Interviewer: The target is the Mu-like prophage protein gp16 from Hyphomicrobiales: MSRYLAQIHIAKKDLALDEDSYRAVLKRVAGKSSAKDLSEAQRLRVVTEFKRLGWEPKKQGGAFRPASSKGYVRKLYALAKNLDDLGYWEAPYKEALRSFVKNRSDVDDPEWLTYDQATPLIEALKEIEGRLLG

The starting design is a 73-residue minibinder: SPDARVRRIAETGRRIVRVAKRRLESASDPAAEVREALKRMQKFLRLQMPVIYASPLGRRLFGRIGRDFRRLL

This is the structural model for those sequences.
């Protein structure tokens, strides 16, 4: 699937456009009613228009990993992101979390933590967050 | 103590500025980094404004933090 075609589908969902509004944008910008019928150049113009309308695409490129099926691992990443929003980490937060986990549990990847290993790490991150928020 | 809480909150504000500065110095995409720094500071201020506003100390400390942040942009 075209990268721009995928972005058009995501932008429609993120902007909560109904079908009429969505097709009006496509028709106004590219003269067609289906994103499948657009050239790559037309698709780029549509993506640009969605950005002008307020669409903020998620991170482009870089390492993509599916969310863990383990609840406690998902919790660790969410807490690490909260700390990132508060300026706690100097490195990208996923790398910083990996180091935090390694230093405290000797486990190289948060995905390999057991529940018992993860529990004190979760509590440590919550405590740090609380101190930063006062 | 209300002043201790305000000082802790100000420490976090200064941390957000300091980290933004370091990330901008090494950013491959500085415009994206500026956007992320703005989002972090805006989120933080929205959360802490009631505490900051209620305190003359908070207003003074965050006046300085705001100036330092704007210098990065």
């Amino acid at each position: 699937m075209s990268r721009y075609l995928a972005q058009i589908h995501i932008a429609k969902k993120d902007l909560a456009l109904d079908e009429d509004s969505y097709r009006a944008v496509l028709k106004r910008v590219a003269g067609k009613s289906s994103a499948k019928d657009l050239s790559e150049a037309q698709r780029l113009r549509v993506v640009t228009e969605f950005k002008r309308l307020g669409w903020e695409p998620k991170k482009q490129g870089g390492a993509f990993r599916p969310a863990s099926s383990k609840g406690y691992v998902r919790k660790l990443y969410a807490l690490a992101k909260n700390l990132d929003d508060l300026g706690y980490w100097e490195a990208p937060y996923k790398e910083a979390l990996r180091s935090f986990v390694k230093n405290r549990s000797d486990v190289d990847d948060p995905e390999w933590l057991t529940y018992d290993q993860a529990t004190p790490l979760i509590e440590a991150l919550k405590e740090i967050e609380g101190r930063l928020l006062g | 103590s209300p002043d201790a809480r305000v000082r802790r909150i100000a420490e976090t504000g200064r941390r957000i500025v300091r980290v933004a500065k370091r990330r901008l110095e090494s950013a491959s995409d500085p415009a994206a980094e500026v956007r992320e720094a703005l989002k972090r500071m805006q989120k933080f201020l929205r959360l802490q404004m009631p505490v900051i506003y209620a305190s003359p100390l908070g207003r003074r400390l965050f006046g300085r933090i705001g100036r330092d942040f704007r210098r990065l942009l």

Where do the two meet?

Designer: Mainly at target residues D84 to E90, where a helix runs into a loop, and at the target's C-terminal end, L132 to G134. Binder residues T12 and I16 on helix 1 and F44 on helix 2 gather around the target's L86. Nearby, the binder's R22, R23 and K43 form salt bridges with the target's E90, D84 and D85, respectively. Every structure and every effect on binding here comes from computation, not experiment.

Interviewer: With that design as the template, what does R5N/R22K do?

Designer: Computed binding goes down sharply. In the template, R5 rests against the target's G134 and R22 pairs with its E90, while the variant has no reliable bound structure. Lysine keeps the positive charge with less reach, and asparagine gives up both charge and length. This step alone cannot separate their effects.

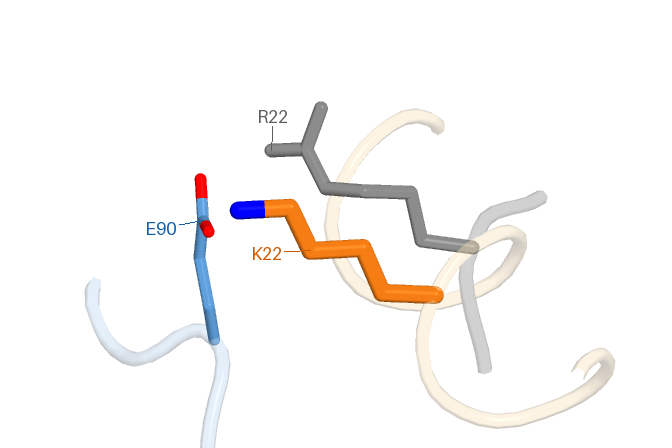
An overlay shows R22K near target E90, with the old side chain gray, the new one orange and the target's residues blue. The close-ups each come from a single predicted structure, whose polar contacts are dashed; only those that persist from model to model count as bonds in the text.

Interviewer: What about R15L, also on helix 1?

Designer: It is strongly disfavored by the calculation. R15 lies across G87 in the target's loop, and with leucine the binder's placement becomes uncertain. Glycine leaves the loop backbone exposed, which may suit a long, flexible side chain with a polar tip better than a branched hydrocarbon.

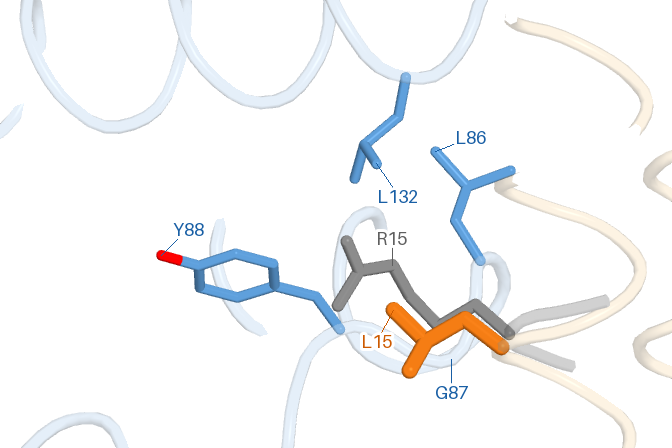
R15L is overlaid beside target L86, G87, Y88 and L132.

Interviewer: Over on helix 2, how does R40H fare?

Designer: That makes a much poorer predicted binder. R40 sits against the target's D85, and the histidine variant cannot be placed with confidence. Although the original contact is packing and not a salt bridge, a positive residue probably suits this acidic spot. Histidine is shorter and mostly neutral.

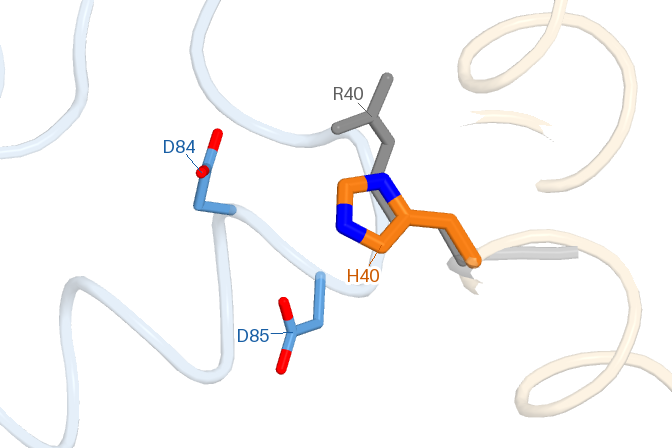
R40H is shown with target D84 and D85.

Interviewer: And K43R, a turn along the same helix?

Designer: Computed binding goes down. K43 both touches the target's D85 and forms a salt bridge with it, but there is no dependable picture of what arginine does. Since the charge is unchanged, the inference is that shape matters too, and the broad guanidinium group may fit less well than lysine's compact amine.

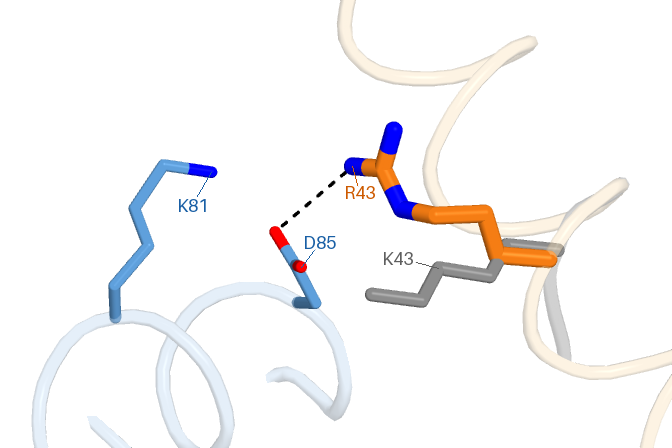
K43R appears beside target K81 and D85.

Interviewer: What happens with I9M/K43L, one change on each helix?

Designer: By the model, it is far less likely to bind. I9 only grazes the target's L133 and G134, and the variant's contacts are unresolved. Leucine cannot reproduce the salt bridge from K43 to the target's D85, which is a plausible cause, but the methionine could also contribute.

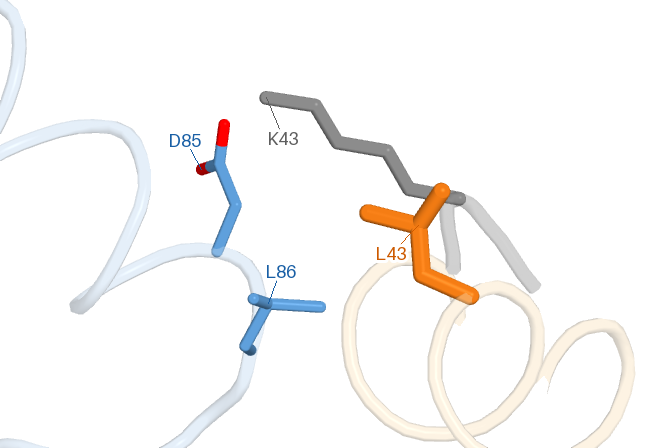
The K43L change is drawn with target D85 and L86.

Interviewer: How does R5N do by itself?

Designer: The calculation disfavors it heavily, so the first step's drop needs no contribution from R22K. With R5 no longer lying against the target's G134, no clear binding arrangement emerges. Asparagine may simply be too short to reach the end of the target chain.

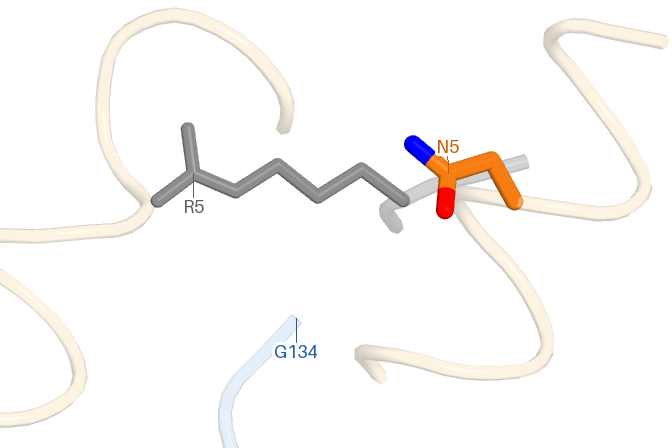
R5N is shown next to target G134.

Interviewer: What does an aromatic ring do in R40Y?

Designer: Computed binding falls steeply. The arginine's contact with the target's D85 gives way to an uncertain complex. Tyrosine offers plenty of surface, so bulk alone seems insufficient. Like histidine, it puts a rigid ring where there was a flexible, positively charged chain.

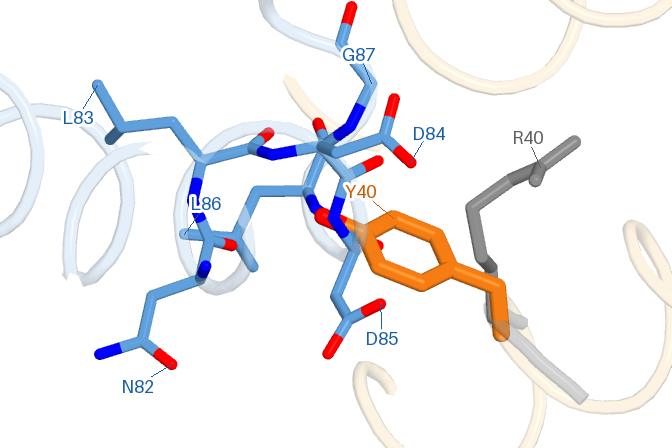
An overlay shows R40Y with target residues N82 through G87.

Interviewer: Back on helix 1, what about R23M?

Designer: It is a far poorer predicted binder. R23 makes a salt bridge with the target's D84 and a hydrogen bond to the backbone of its W89. Methionine is long and flexible but can supply neither interaction, which probably explains why the variant has no well-defined position on the target.

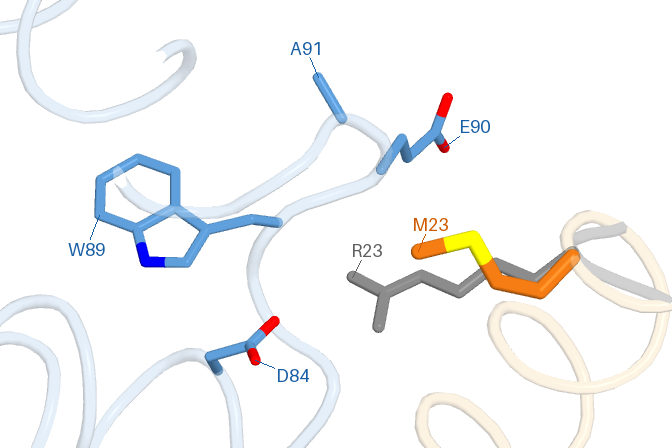
R23M is overlaid near target D84, W89, E90 and A91.

Interviewer: And I16S?

Designer: That change is strongly disfavored by the calculation. I16 makes a hydrophobic contact with the target's L86, whereas the serine variant yields no trustworthy complex. A small polar side chain would be expected to leave that leucine poorly covered, and serine is also less comfortable in a helix.

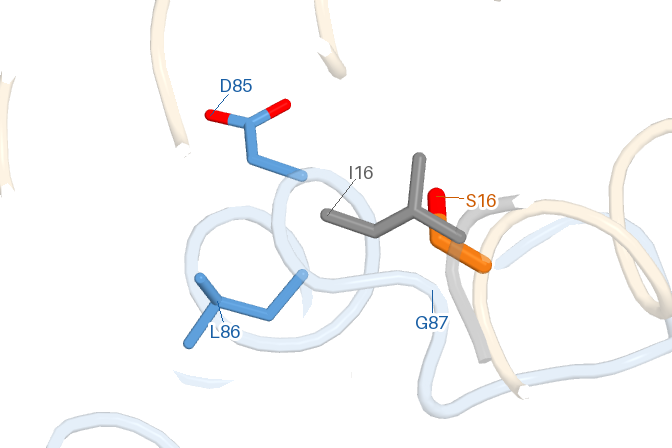
An overlay places I16S beside target D85, L86 and G87.

Interviewer: How does R15M compare with the template?

Designer: It is much less likely to bind, by the model. As with leucine, nothing can be said reliably about what replaces arginine's contact with the target's G87. Methionine is unbranched, so branching alone does not explain both results. The common loss is arginine's full reach and charged tip.

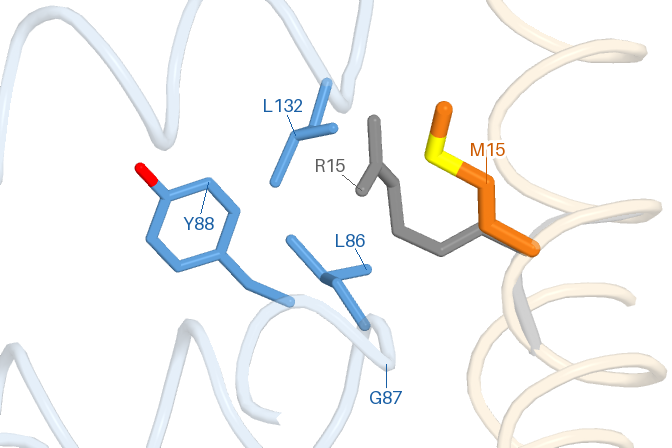
R15M is overlaid with target L86, G87, Y88 and L132.

Interviewer: What does V34A do on helix 2?

Designer: Computed binding goes up, and this variant becomes the template. Neither valine nor alanine keeps up any contact with the target, so direct contacts do not explain the gain. Alanine suits helices better than valine and might help the binder hold its shape, but that is conjecture.

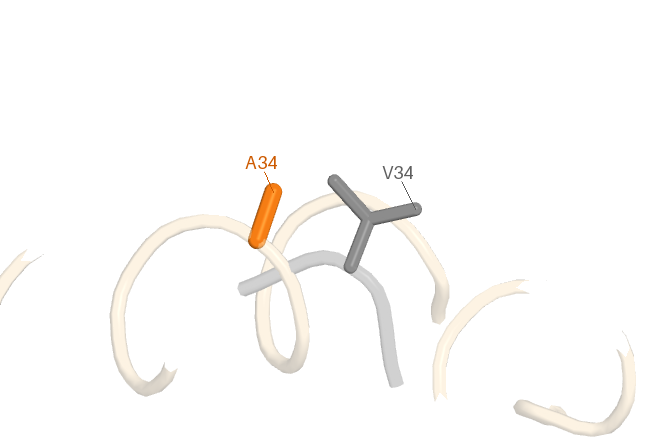
V34A is shown with no target residue close enough to be drawn.

Interviewer: With A34 in place, what comes of F44A?

Designer: A large drop in computed binding. In this template, F44 on helix 2 nestles against the target's L86 and L133, and without the ring the binder has no convincing placement. A methyl group probably cannot fill the hydrophobic space between those parts of the target.

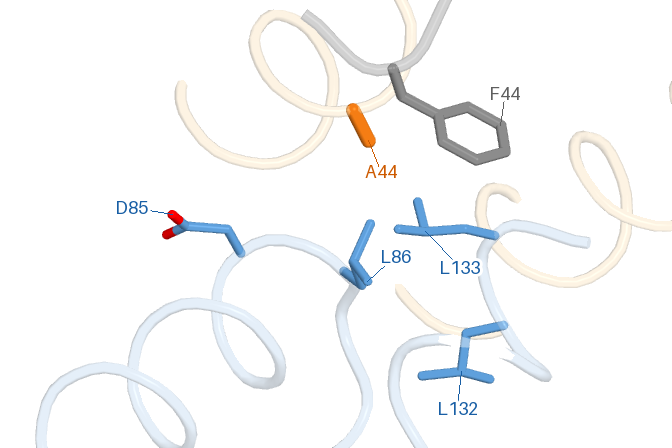
F44A appears with target D85, L86, L132 and L133.

Interviewer: What about T12A/V19H, both on helix 1?

Designer: The pair is heavily disfavored by the calculation. T12 touches the target's L86 and L132 and hydrogen-bonds to the L132 backbone, while V19 sits against the target's G87. The new contacts are uncertain. Alanine removes the hydroxyl, and histidine may crowd the loop, but neither change is isolated.

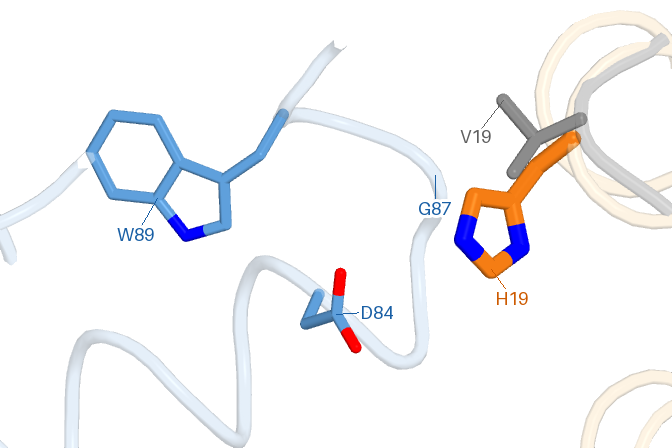
V19H is overlaid beside target D84, G87 and W89.

Interviewer: How does R5L fare?

Designer: It gives a much poorer predicted binder. Arginine's contact with the target's G134 again has no dependable successor. Polar asparagine and nonpolar leucine both fall well short, suggesting that the position needs length, positive charge or both.

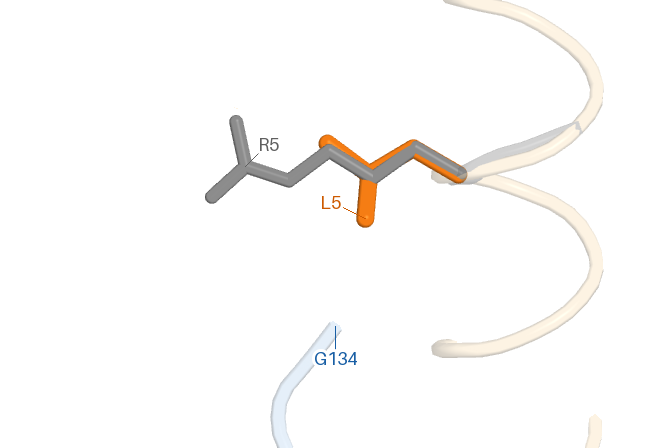
An overlay shows R5L near target G134.

Interviewer: And K39R on helix 2?

Designer: The calculation favors it, so R39 joins A34 in the template. K39 pairs with the target's E56 in the starting design but has no stable partner once A34 is present. Arginine forms a salt bridge with the target's D85. It also comes near the target's positive K81, and the binder's E36 ends up near the negative D85, so the new pairing apparently outweighs some repulsion.

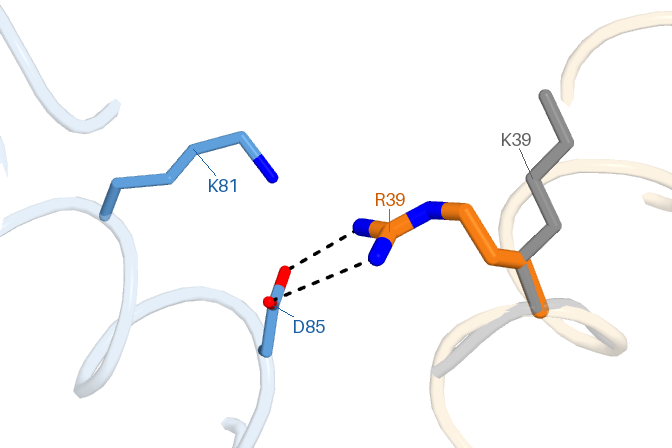
K39R is overlaid with target K81 and D85.

Interviewer: What does R8V do to that template?

Designer: Computed binding goes down, and the template keeps its arginine. R8, on helix 1, only brushes the target's G134, while valine settles against it. The closer contact does not explain the loss. Valine's weaker preference for helices or the missing charge might carry a cost in this setting.

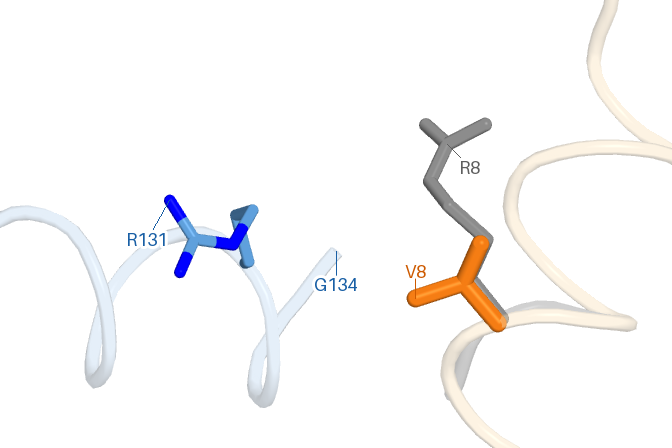
R8V is drawn beside target R131 and G134.

Interviewer: What about R40H now that A34 and R39 are present?

Designer: The model again makes it far less likely to bind. R40 still lies against the target's D85 in the template, and histidine again leaves the complex unresolved. An arginine next door at position 39 apparently cannot stand in for it.

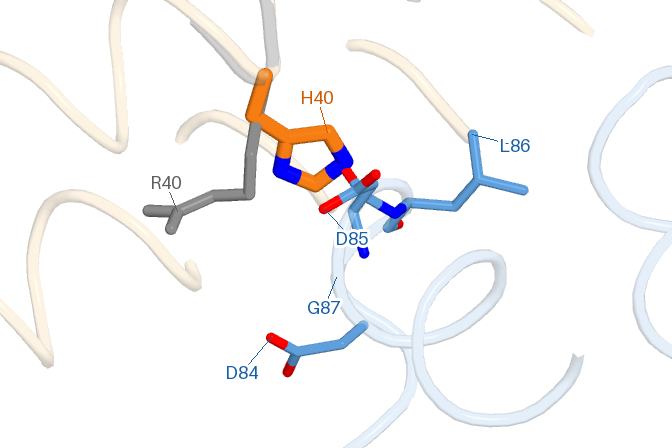
An overlay shows R40H with target D84, D85, L86 and G87.

Interviewer: How does R8V/I9L do?

Designer: It is a better predicted binder, and both changes enter the template. Where R8 and I9 only skim the target's C-terminal end, V8 rests on its G134 and L9 on its L133. Elsewhere on the binder, R5 gains a hydrogen bond to the L133 backbone, Q48 trades its own bond to that backbone for packing, and K43 gains a hydrogen bond to the target's N82.

Since R8V alone is disfavored, I9L makes the difference when valine is present, perhaps because leucine branches farther from the backbone and meets L133 more fully. No variant carries I9L alone, so whether V8 helps is unknown.

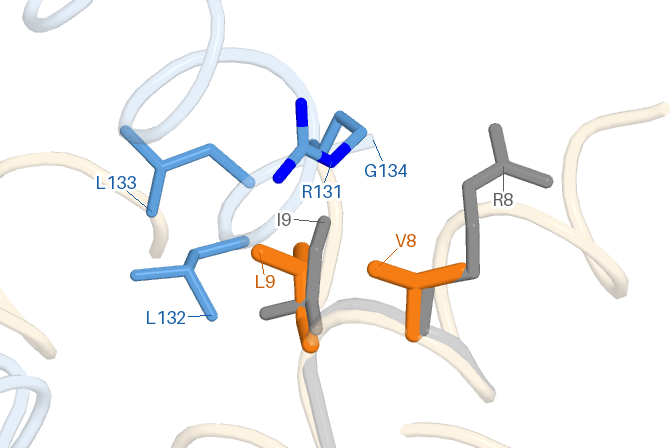
R8V/I9L is overlaid beside target R131, L132, L133 and G134.

Interviewer: Which design ranks highest overall?

Designer: The one carrying R8V/I9L/V34A/K39R, a far better predicted binder than the start, with a confidently modelled interface: SPDARVRVLAETGRRIVRVAKRRLESASDPAAEAREALRRMQKFLRLQMPVIYASPLGRRLFGRIGRDFRRLL

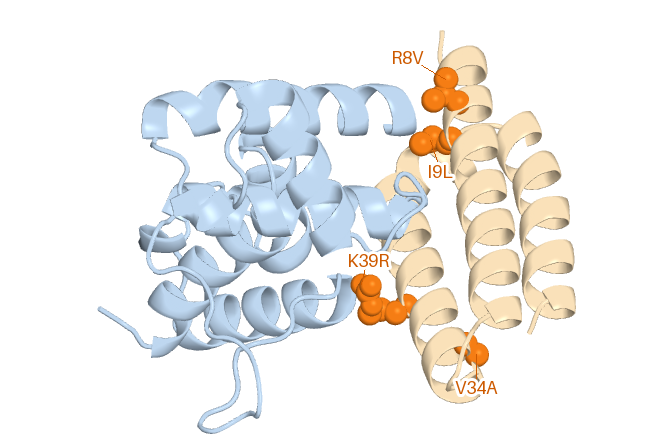
The whole final complex is shown with the target pale blue, the binder pale orange and the side chains that differ from the start as orange spheres.

Interviewer: So what does this target want from a binder?

Designer: The predictions favor a hydrophobic center bordered by positive side chains. In the center, the binder's I16 and F44 cover the target's L86, and F44 and L9 meet its L133. T12 adds a hydrogen bond to the target's backbone and V19 lies on its loop, although these positions are only changed together. In the final model, the binder's K43, R46 and L47 also rest against the target's L53.

Around that center, the predictions favor arginine at binder position 5 for the target's C-terminal end, at 15 for its G87, at 23 for its D84, and at 39 and 40 for its D85, along with lysine at 43. The binder's R22 pairs with the target's E90, but its importance is not isolated. Away from the contacts, alanine is preferred to valine at binder position 34.

They disfavor shrinking the central hydrophobic residues, or replacing the arginines at 5, 15, 23 and 40 with the largely uncharged side chains tried. Even a swap that keeps the charge depends on its setting, since lysine to arginine raises computed binding at 39 and lowers it at 43.